The target is the head decoration protein from Gammaproteobacteria, and the binder is a nanobody; residues are numbered sequentially along each chain shown.

Target sequence: MTASSSVTTFSPDNLIAGHTPPIANDTGTLITGQNLARGAVLGRIAASGKLNLCVNTAVDGSDVPVGILVEAIDASAADKICQLYVGGCFHSDELVWDATFNTDPEKVAAFDGTPIVLR
Starting nanobody, the first running best: QVQLQESGGGLVQPGGSLRLSCTASESISSLRYIGWYRQISGKERELVARINIGKDRIDYSDSVKGRFTITRDNTKNTVYLQMNSLKRGDTAVYYCNAFIFTLRRDGNIWGQGTQVTVSS

Computed backbone of the complex, before any changes:
């Protein structure tokens, strides 16, 4: 007889803003040189398929947000496997953006048409 | 699942032109970006030209600016790469590439590639 919550326990900073749409996770490889906090907005380098911080001005494909980093990860010295949210409802003010996202409309529009909703 | 079909590659002399086409199995408007990368023998794939639909922006690599033009026809779900003033250094396999955000899967999609050979 084990009573346990099926709900994942989250930090009091409350990145998750709700359950509609439902949370969806995926895994990926965070490229060497990245040291990122939970809630970082990730892009994907088209040629290699590896993840980095989404840089709005990049031309390698990583200028398009693909997800939100689940846990802080230090990939400074080597590639690291990471988890990312690819669907769900998140507090927009809890996300971590590269400085190249410098206006609120850019941030609000970043996930338009995706299963990620910002509140 | 989105599929990409390229056509238009071939053999051309230096200074010549080719037009590549890439037809998507879904509406171009639903993609976050679509365009071409190329793989020169012995090198990694590199950007050639891309329409970033979400940002209403077109990106070109420096090596093709002024010579190549990417356009789209939403009614045919097709993007075109007009390649003018071709050089031997443009010889490569050209891959159509697109991104669509999907749950549980990488939405990074590649065509099969089309060979462009520039030789005298």
């Amino acid at each position: 007889m084990t009573a346990s919550s099926s709900v994942t326990t989250f930090s009091p900073d409350n990145l998750i803003a709700g359950h509609t749409p439902p949370i969806a996770n995926d895994t990926g490889t965070l490229i060497t040189g990245q040291n990122l906090a939970r809630g970082a907005v990730l892009g994907r380098i088209a040629a290699s398929g590896k993840l980095n911080l989404c840089v709005n001005t990049a031309v390698d494909g990583s200028d398009v947000p693909v997800g939100i980093l689940v846990e802080a990860i230090d990939a400074s010295a080597a590639d690291k496997i990471c988890q990312l949210y690819v669907g769900g409802c998140f507090h927009s003010d809890e996300l971590v953006w590269d400085a190249t996202f410098n206006t609120d409309p850019e941030k609000v529009a970043a996930f338009d048409g995706t299963p990620i909703v910002l509140r | 699942q989105v599929q990409l079909q390229e056509s238009g590659g071939g053999l051309v002399q230096p200074g010549g032109s080719l037009r590549l086409s890439c037809t998507a199995s879904e509406s171009i408007s639903s993609l976050r970006y679509i365009g071409w990368y190329r793989q020169i023998s012995g090198k990694e794939r590199e950007l050639v030209a891309r329409i970033n639909i979400g940002k209403d922006r077109i990106d070109y690599s420096d090596s093709v600016k002024g010579r190549f033009t990417i356009t789209r026809d939403n009614t045919k779900n097709t993007v075109y790469l007009q390649m003018n003033s071709l050089k031997r250094g443009d010889t490569a396999v050209y891959y159509c590439n697109a991104f669509i955000f999907t749950l549980r899967r990488d939405g990074n999609i590649w065509g099969q590639g089309t060979q462009v050979t520039v030789s005298s």

The structures here are models, and every effect on binding is a computed estimate of the interface, not a measurement.

Problem: What happens when an aromatic residue leaves the first CDR loop and another enters the third, through Tyr33Asn + Arg105Tyr?

Solution: Predicted binding is weaker, so the running best stays as it was. Tyr33 packs against the target's Gly61 and Val64, while Asn33 makes only slight contact with Val64 and Asp63. At the other site, Tyr105 packs on the target's Asp26, which Arg105 only grazed. The small, polar Asn probably fills the Val64 surface less well, but the two edits were not separated.

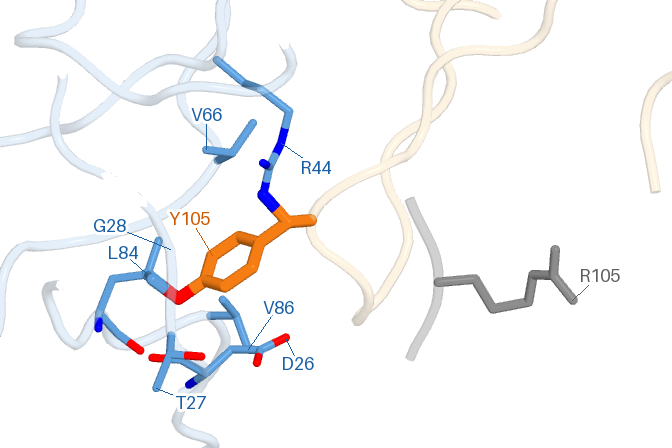
Close-up of Arg105Tyr near the target's Asp26, Thr27 and Arg44, with the old side chain gray, the new one orange and the target blue. In every panel, a dashed line is a polar contact in that particular model; some don't hold up in repeat predictions, and the text doesn't count them.

Problem: Phe101 sits in the third CDR loop. Can a smaller greasy side chain do its job, as in Phe101Leu?

Solution: This variant has weaker predicted binding and is not carried forward. Phe101 packs on the target's Val66, Val86, Thr114, Pro115 and Ile116; Leu101 keeps Val66, Thr114 and Pro115 but loses Val86 and Ile116. Leu is nonpolar too, so the likely shortfall is size and aromatic surface.

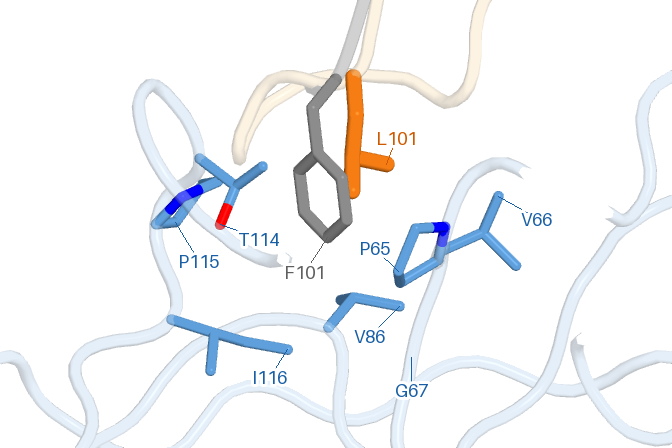
Close-up of Phe101Leu beside the target's Val66, Val86, Thr114, Pro115 and Ile116.

Problem: How does the interface take a positive charge in the first CDR loop together with a more flexible nonpolar side chain in the third, Tyr33Arg + Leu103Met?

Solution: Predicted binding is much weaker, and the running best is kept. Tyr33 rests on the target's Gly61 and Val64, and Leu103 on Val86 and Pro115. The model can't place either replacement reliably, so there are no new contacts to read. A charged Arg suits nonpolar Val64 poorly, which may contribute, but the share of each edit is unknown.

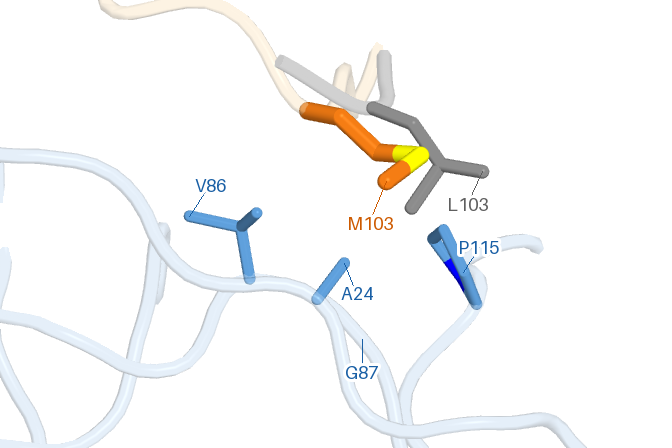
Close-up of Leu103Met near the target's Val86 and Pro115.

Problem: Two polar positions change at once in Lys55His + Asn108Gln, one in the second CDR loop and one in the third. Are these polar groups interchangeable?

Solution: The prediction is a large loss in binding, and the edits are dropped. Lys55 forms a salt bridge with the target's Asp63 and hydrogen bonds around Asn56 and Asp63, while Asn108 packs on Ala46 and hydrogen-bonds to its backbone. Neither new side chain has a dependable modelled position. His is often uncharged, so a weaker attraction to Asp63 is one plausible factor, though Asn108Gln could matter as much.

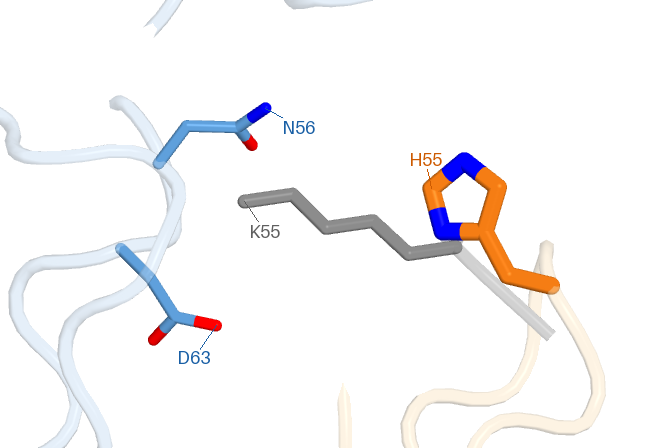
Close-up of Lys55His near the target's Asn56 and Asp63, with the variant laid onto the earlier design's pose.

Problem: What if position 55 changes but stays positively charged, as in Lys55Arg?

Solution: Predicted binding is essentially unchanged, and the running best keeps Lys55. Arg55 retains the hydrogen bond to the target's Asn56, but the salt bridge with Asp63 and the hydrogen bonds to the backbone of Asn56 and Asp63 no longer appear. Because Arg is still positive, a general attraction to nearby Asp63 may make up for some of the missing contacts.

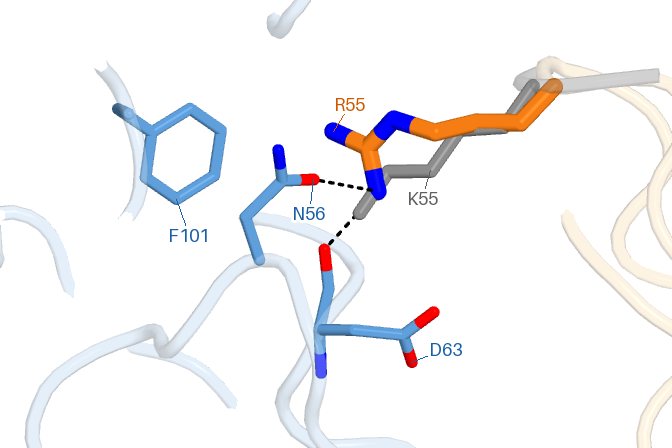
Close-up of Lys55Arg near the target's Asn56 and Asp63.

Problem: Does the third CDR loop accept branched Ile at two greasy positions, Phe99Ile + Leu103Ile?

Solution: Predicted binding falls sharply, leaving the running best in place. Phe99 packs on the target's Val64 and Val66, and Leu103 on Val86 and Pro115, but neither Ile is modelled with confidence. Both edits stay nonpolar, so greasiness alone is evidently not enough here; shape may count, although the contacts can't show how.

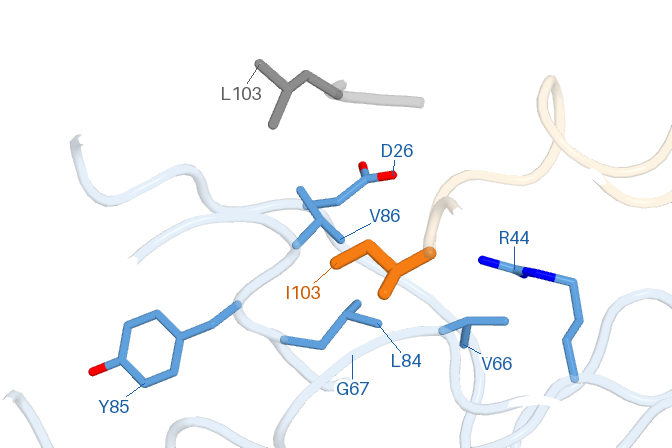
Close-up of Leu103Ile near the target's Val66 and Val86, with the variant laid onto the earlier design's pose.

Problem: Tyr33Phe removes a single hydroxyl group from the first CDR loop. Does that matter?

Solution: It does in the model: predicted binding is far weaker, and Tyr33 stays in the running best. Tyr33 packs on the target's Gly61 and Val64, whereas Phe33 has no trustworthy placement. As the aromatic ring is retained, the polar hydroxyl seems to be what counts, yet no hydrogen bond from it is recorded, so the contacts leave the size of the loss unexplained.

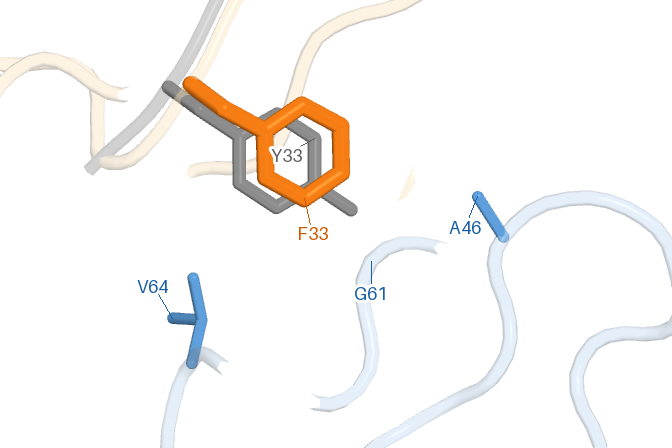
Close-up of Tyr33Phe near the target's Ala46, Gly61 and Val64.

Problem: Is there room for a larger aromatic at position 99 of the third CDR loop, Phe99Trp?

Solution: Predicted binding comes out about level, so the edit is not adopted. Trp99 packs on the same target residues as Phe99, Val64 and Val66, but the whole pose shifts. Tyr37 gains packing on Gly61 and Phe101 on Gly113, while Arg32 loses its packing on Val64 and Tyr37 its hydrogen bond to the Asp60 backbone. The retained aromatic packing and this mix of gains and losses fit a neutral result.

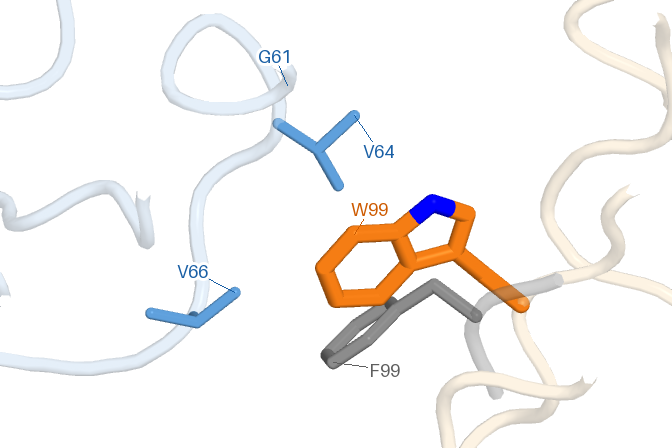
Close-up of Phe99Trp near the target's Gly61, Val64 and Val66.

Problem: What does a negative charge do at position 101 in the third CDR loop, through Phe101Asp?

Solution: Predicted binding is weaker, and Phe101 remains. The Phe packs across the target's Val66, Val86, Thr114, Pro115 and Ile116, but Asp101 has no reliable modelled position. A small charged group is a poor substitute for an aromatic ring on this mostly nonpolar patch, which probably accounts for the loss.

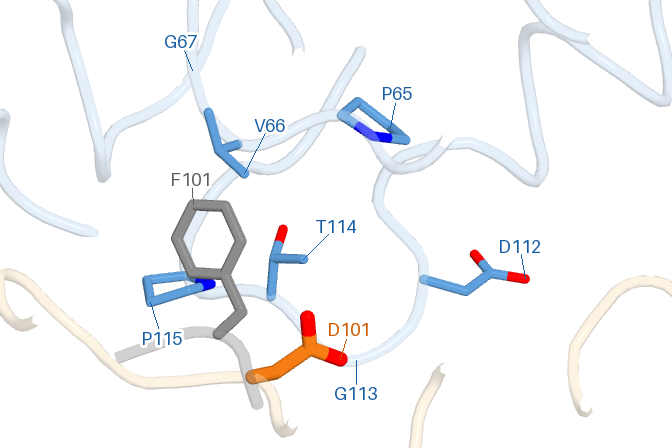
Close-up of Phe101Asp near the target's Val66, Thr114 and Pro115.

Problem: Asp59, in the second CDR loop, is swapped for a greasy residue while position 99 also changes: Asp59Ile + Phe99Ile. Can the interface absorb both?

Solution: No; the model predicts much weaker binding, and the running best does not change. Asp59 packs on the target's Val59 and lies near Asp63, which carries the same charge, while Phe99 packs on Val64 and Val66. Removing that charge clash might have been expected to help, but neither Ile is placed with confidence, and the contacts don't say which edit does the damage.

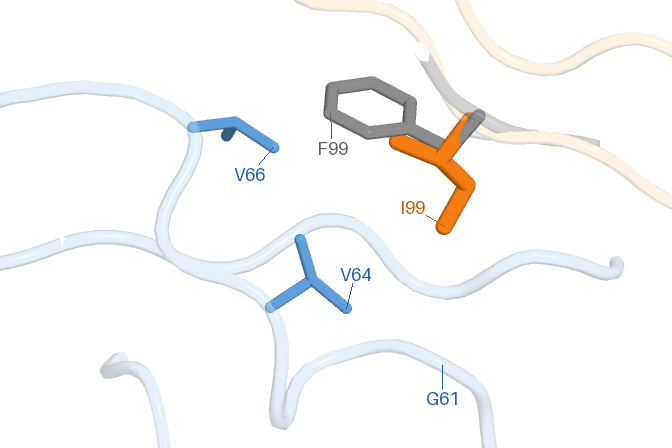
Close-up of Phe99Ile near the target's Gly61, Val64 and Val66.

Problem: What if Asp59 loses its charge but stays polar, while an Asp in the third CDR loop becomes small and neutral, Asp59Asn + Asp106Ser?

Solution: Predicted binding is weaker, so neither edit is kept. Asn59 packs on the target's Ala46 and hydrogen-bonds to the Val59 backbone, and Ser106 packs on Val86 where Asp106 had no steady contact. The pose also shifts, however, costing Tyr37 and Asn108 their hydrogen bonds to the backbone of Asp60 and Ala46, and Trp110 its packing on Ala46. Those losses probably outweigh the local gains.

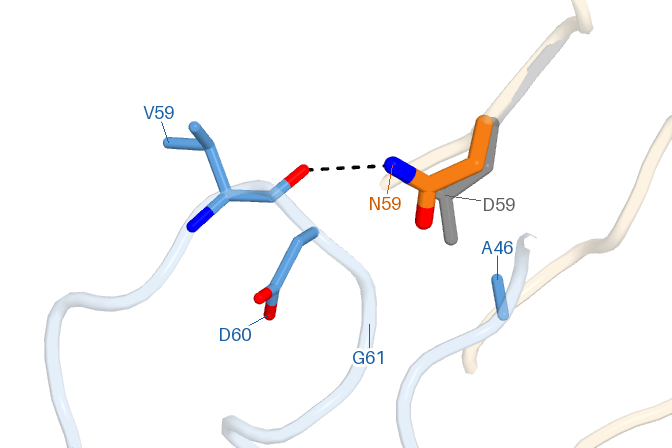
Close-up of Asp59Asn near the target's Ala46 and Val59, with the old binder laid onto the new pose.

Problem: Can two greasy positions in the third CDR loop trade side-chain types, as in Phe99Leu + Leu103Phe?

Solution: Predicted binding is stronger, and this variant becomes the running best. The contacts don't explain why: Leu99 keeps the target's Val64 but loses Val66, Phe103 only just meets Pro115, and Phe101 no longer packs on Val86. Both positions stay nonpolar, in keeping with the surface, but the benefit belongs to the pair.

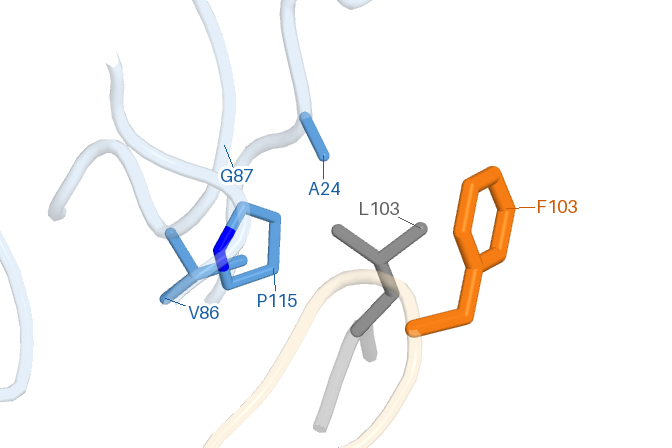
Close-up of Leu103Phe near the target's Val86 and Pro115.

Problem: On this new background, how do a conservative edit in the first CDR loop and a charged one in the third perform together, Arg32Lys + Phe101Arg?

Solution: Predicted binding is weaker, and the running best holds. Lys32 still packs on the target's Val64 but loses Arg32's hydrogen bond to the Ala110 backbone. Phe101, which now packs on Thr114, gives way to an Arg that hydrogen-bonds to the Asp112 backbone. One polar contact may not repay the lost aromatic packing, though Arg32Lys could share the blame.

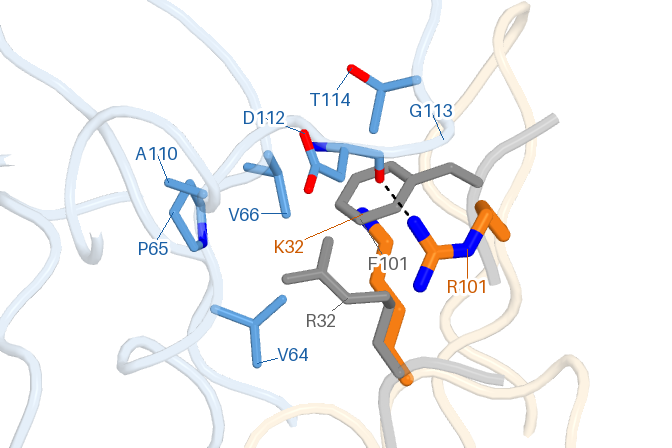
Close-up of Arg32Lys + Phe101Arg near the target's Val64, Ala110, Asp112 and Thr114.

Problem: What if position 103 returns to Leu while a charged neighbor in the same loop loses its side chain, Phe103Leu + Asp106Gly?

Solution: Predicted binding is stronger, and both edits enter the running best. Leu103 now packs on the target's Val66, Val86, Phe111, Thr114, Pro115 and Ile116, far more than Phe103 reached. Asp106Gly gives up a salt bridge with Arg44, but Arg104 gains packing on Val86 and the backbone of Arg105 gains a hydrogen bond to Asp26. The broader nonpolar packing likely helps; how much each edit adds is unresolved.

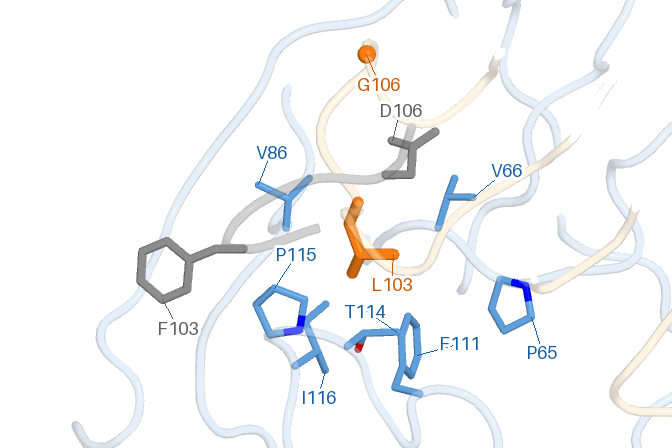
Close-up of Phe103Leu + Asp106Gly near the target's Val66, Val86, Phe111 and Pro115, with the old binder laid onto the new pose.

Problem: Does Phe suit position 103 now, with a positive charge also removed from the second CDR loop, Arg57Ser + Leu103Phe?

Solution: Predicted binding is weaker, and the running best is retained. Ser57 has no steady contact, so Arg57's salt bridge with the target's Asp63 is gone. Phe103 packs on Ala24, Val86 and Pro115, a narrower set than Leu103 covers, and Arg105 loses its salt bridge with Asp26. Lost charge pairing is a reasonable explanation, but the edits remain entangled.

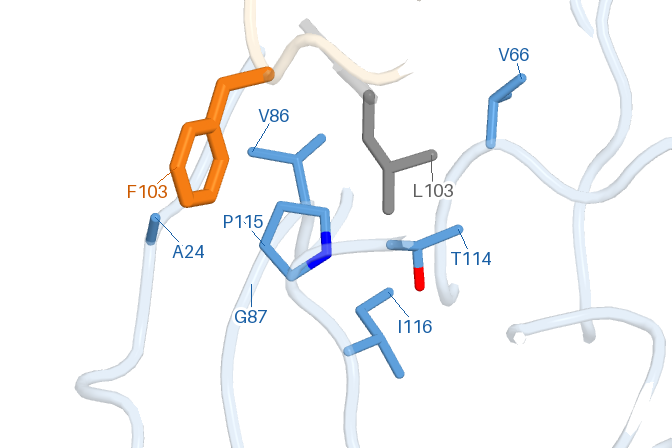
Close-up of Leu103Phe near the target's Ala24, Val86 and Pro115.

Problem: Arg50Asn + Lys55Leu takes two positive charges out of the second CDR loop. Can the interface do without them?

Solution: Predicted binding is far weaker, and both charged residues stay. Arg50 forms a salt bridge with the target's Asp63, and Lys55 hydrogen-bonds to Asn56; neither replacement is confidently placed. Losing positive charge beside acidic Asp63 is the likely problem, with no way to divide it between the two.

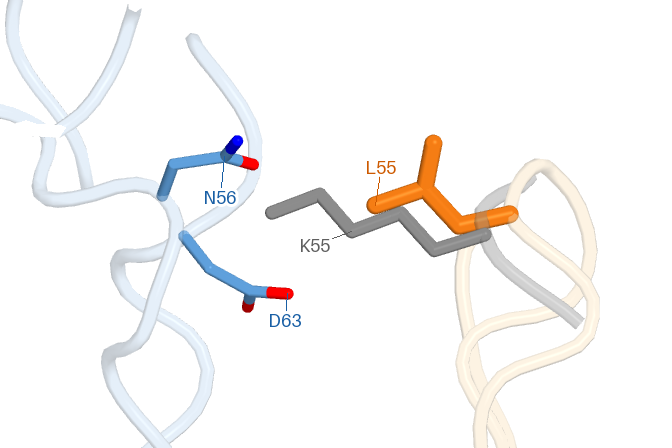
Close-up of Lys55Leu near the target's Asn56 and Asp63.

Problem: Ile100 lies in the third CDR loop but has no steady contact with the target. Can Ile100Leu still make a difference?

Solution: Predicted binding is stronger, and the edit joins the running best. Leu100 doesn't touch the target steadily either, so the contacts offer no explanation. An indirect effect on the loop is possible, but nothing here demonstrates one.

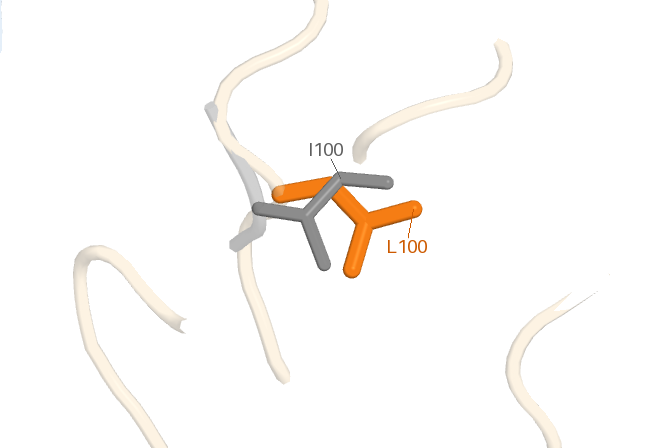
Close-up of Ile100Leu, with no target residue close enough to be drawn.

That last variant is the overall best, with far stronger predicted binding than the starting design. It differs from the start by Phe99Leu, Ile100Leu and Asp106Gly; position 103 is Leu, as it was at first.

Final nanobody: QVQLQESGGGLVQPGGSLRLSCTASESISSLRYIGWYRQISGKERELVARINIGKDRIDYSDSVKGRFTITRDNTKNTVYLQMNSLKRGDTAVYYCNALLFTLRRGGNIWGQGTQVTVSS

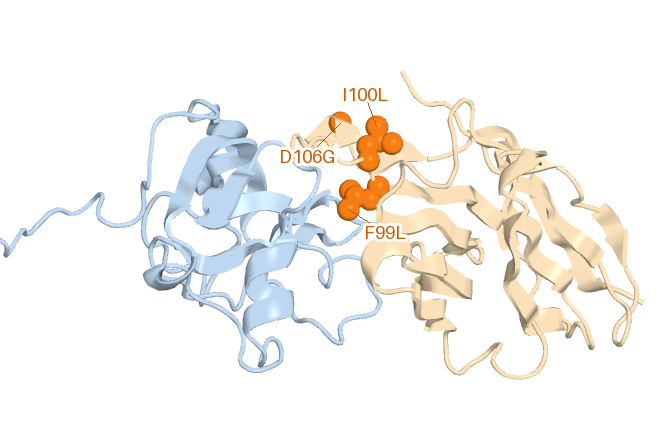
The whole final complex, with the target pale blue, the binder pale orange and the side chains that differ from the start shown as orange spheres.

What does this target want from a binder? The predictions favor a positively charged second CDR loop facing the target's Asp63. Arg50, Lys55 and Arg57 all pair with it in the final model, and Asn52 adds a hydrogen bond. Position 55 tolerates Arg, while the variants that removed positive charge there or at 50 and 57 all did worse, though always alongside another edit.

The third CDR loop needs nonpolar side chains of the right shape against Val64, Val66, Val86 and Pro115. Position 101 favors Phe: Leu and Asp each weaken predicted binding alone, and Arg does so in a pair. Leu works at 103 in the final design, but Phe gave mixed results there, and every test of that position was paired. At 99, Trp is neutral and Leu appears in a winning pair, while Ile appears only in variants that fared far worse.

In the first loop, keep Tyr33, since even Phe is predicted to be much worse. Asp59 is best left alone despite its charge, as both variants that changed it lost ground. Gly106 is part of the best design, but its own contribution is unproven. Above all, avoid putting charge on the greasy patch or taking positive charge away from Asp63, and remember from Ile100Leu that a residue without target contacts can still shift the prediction.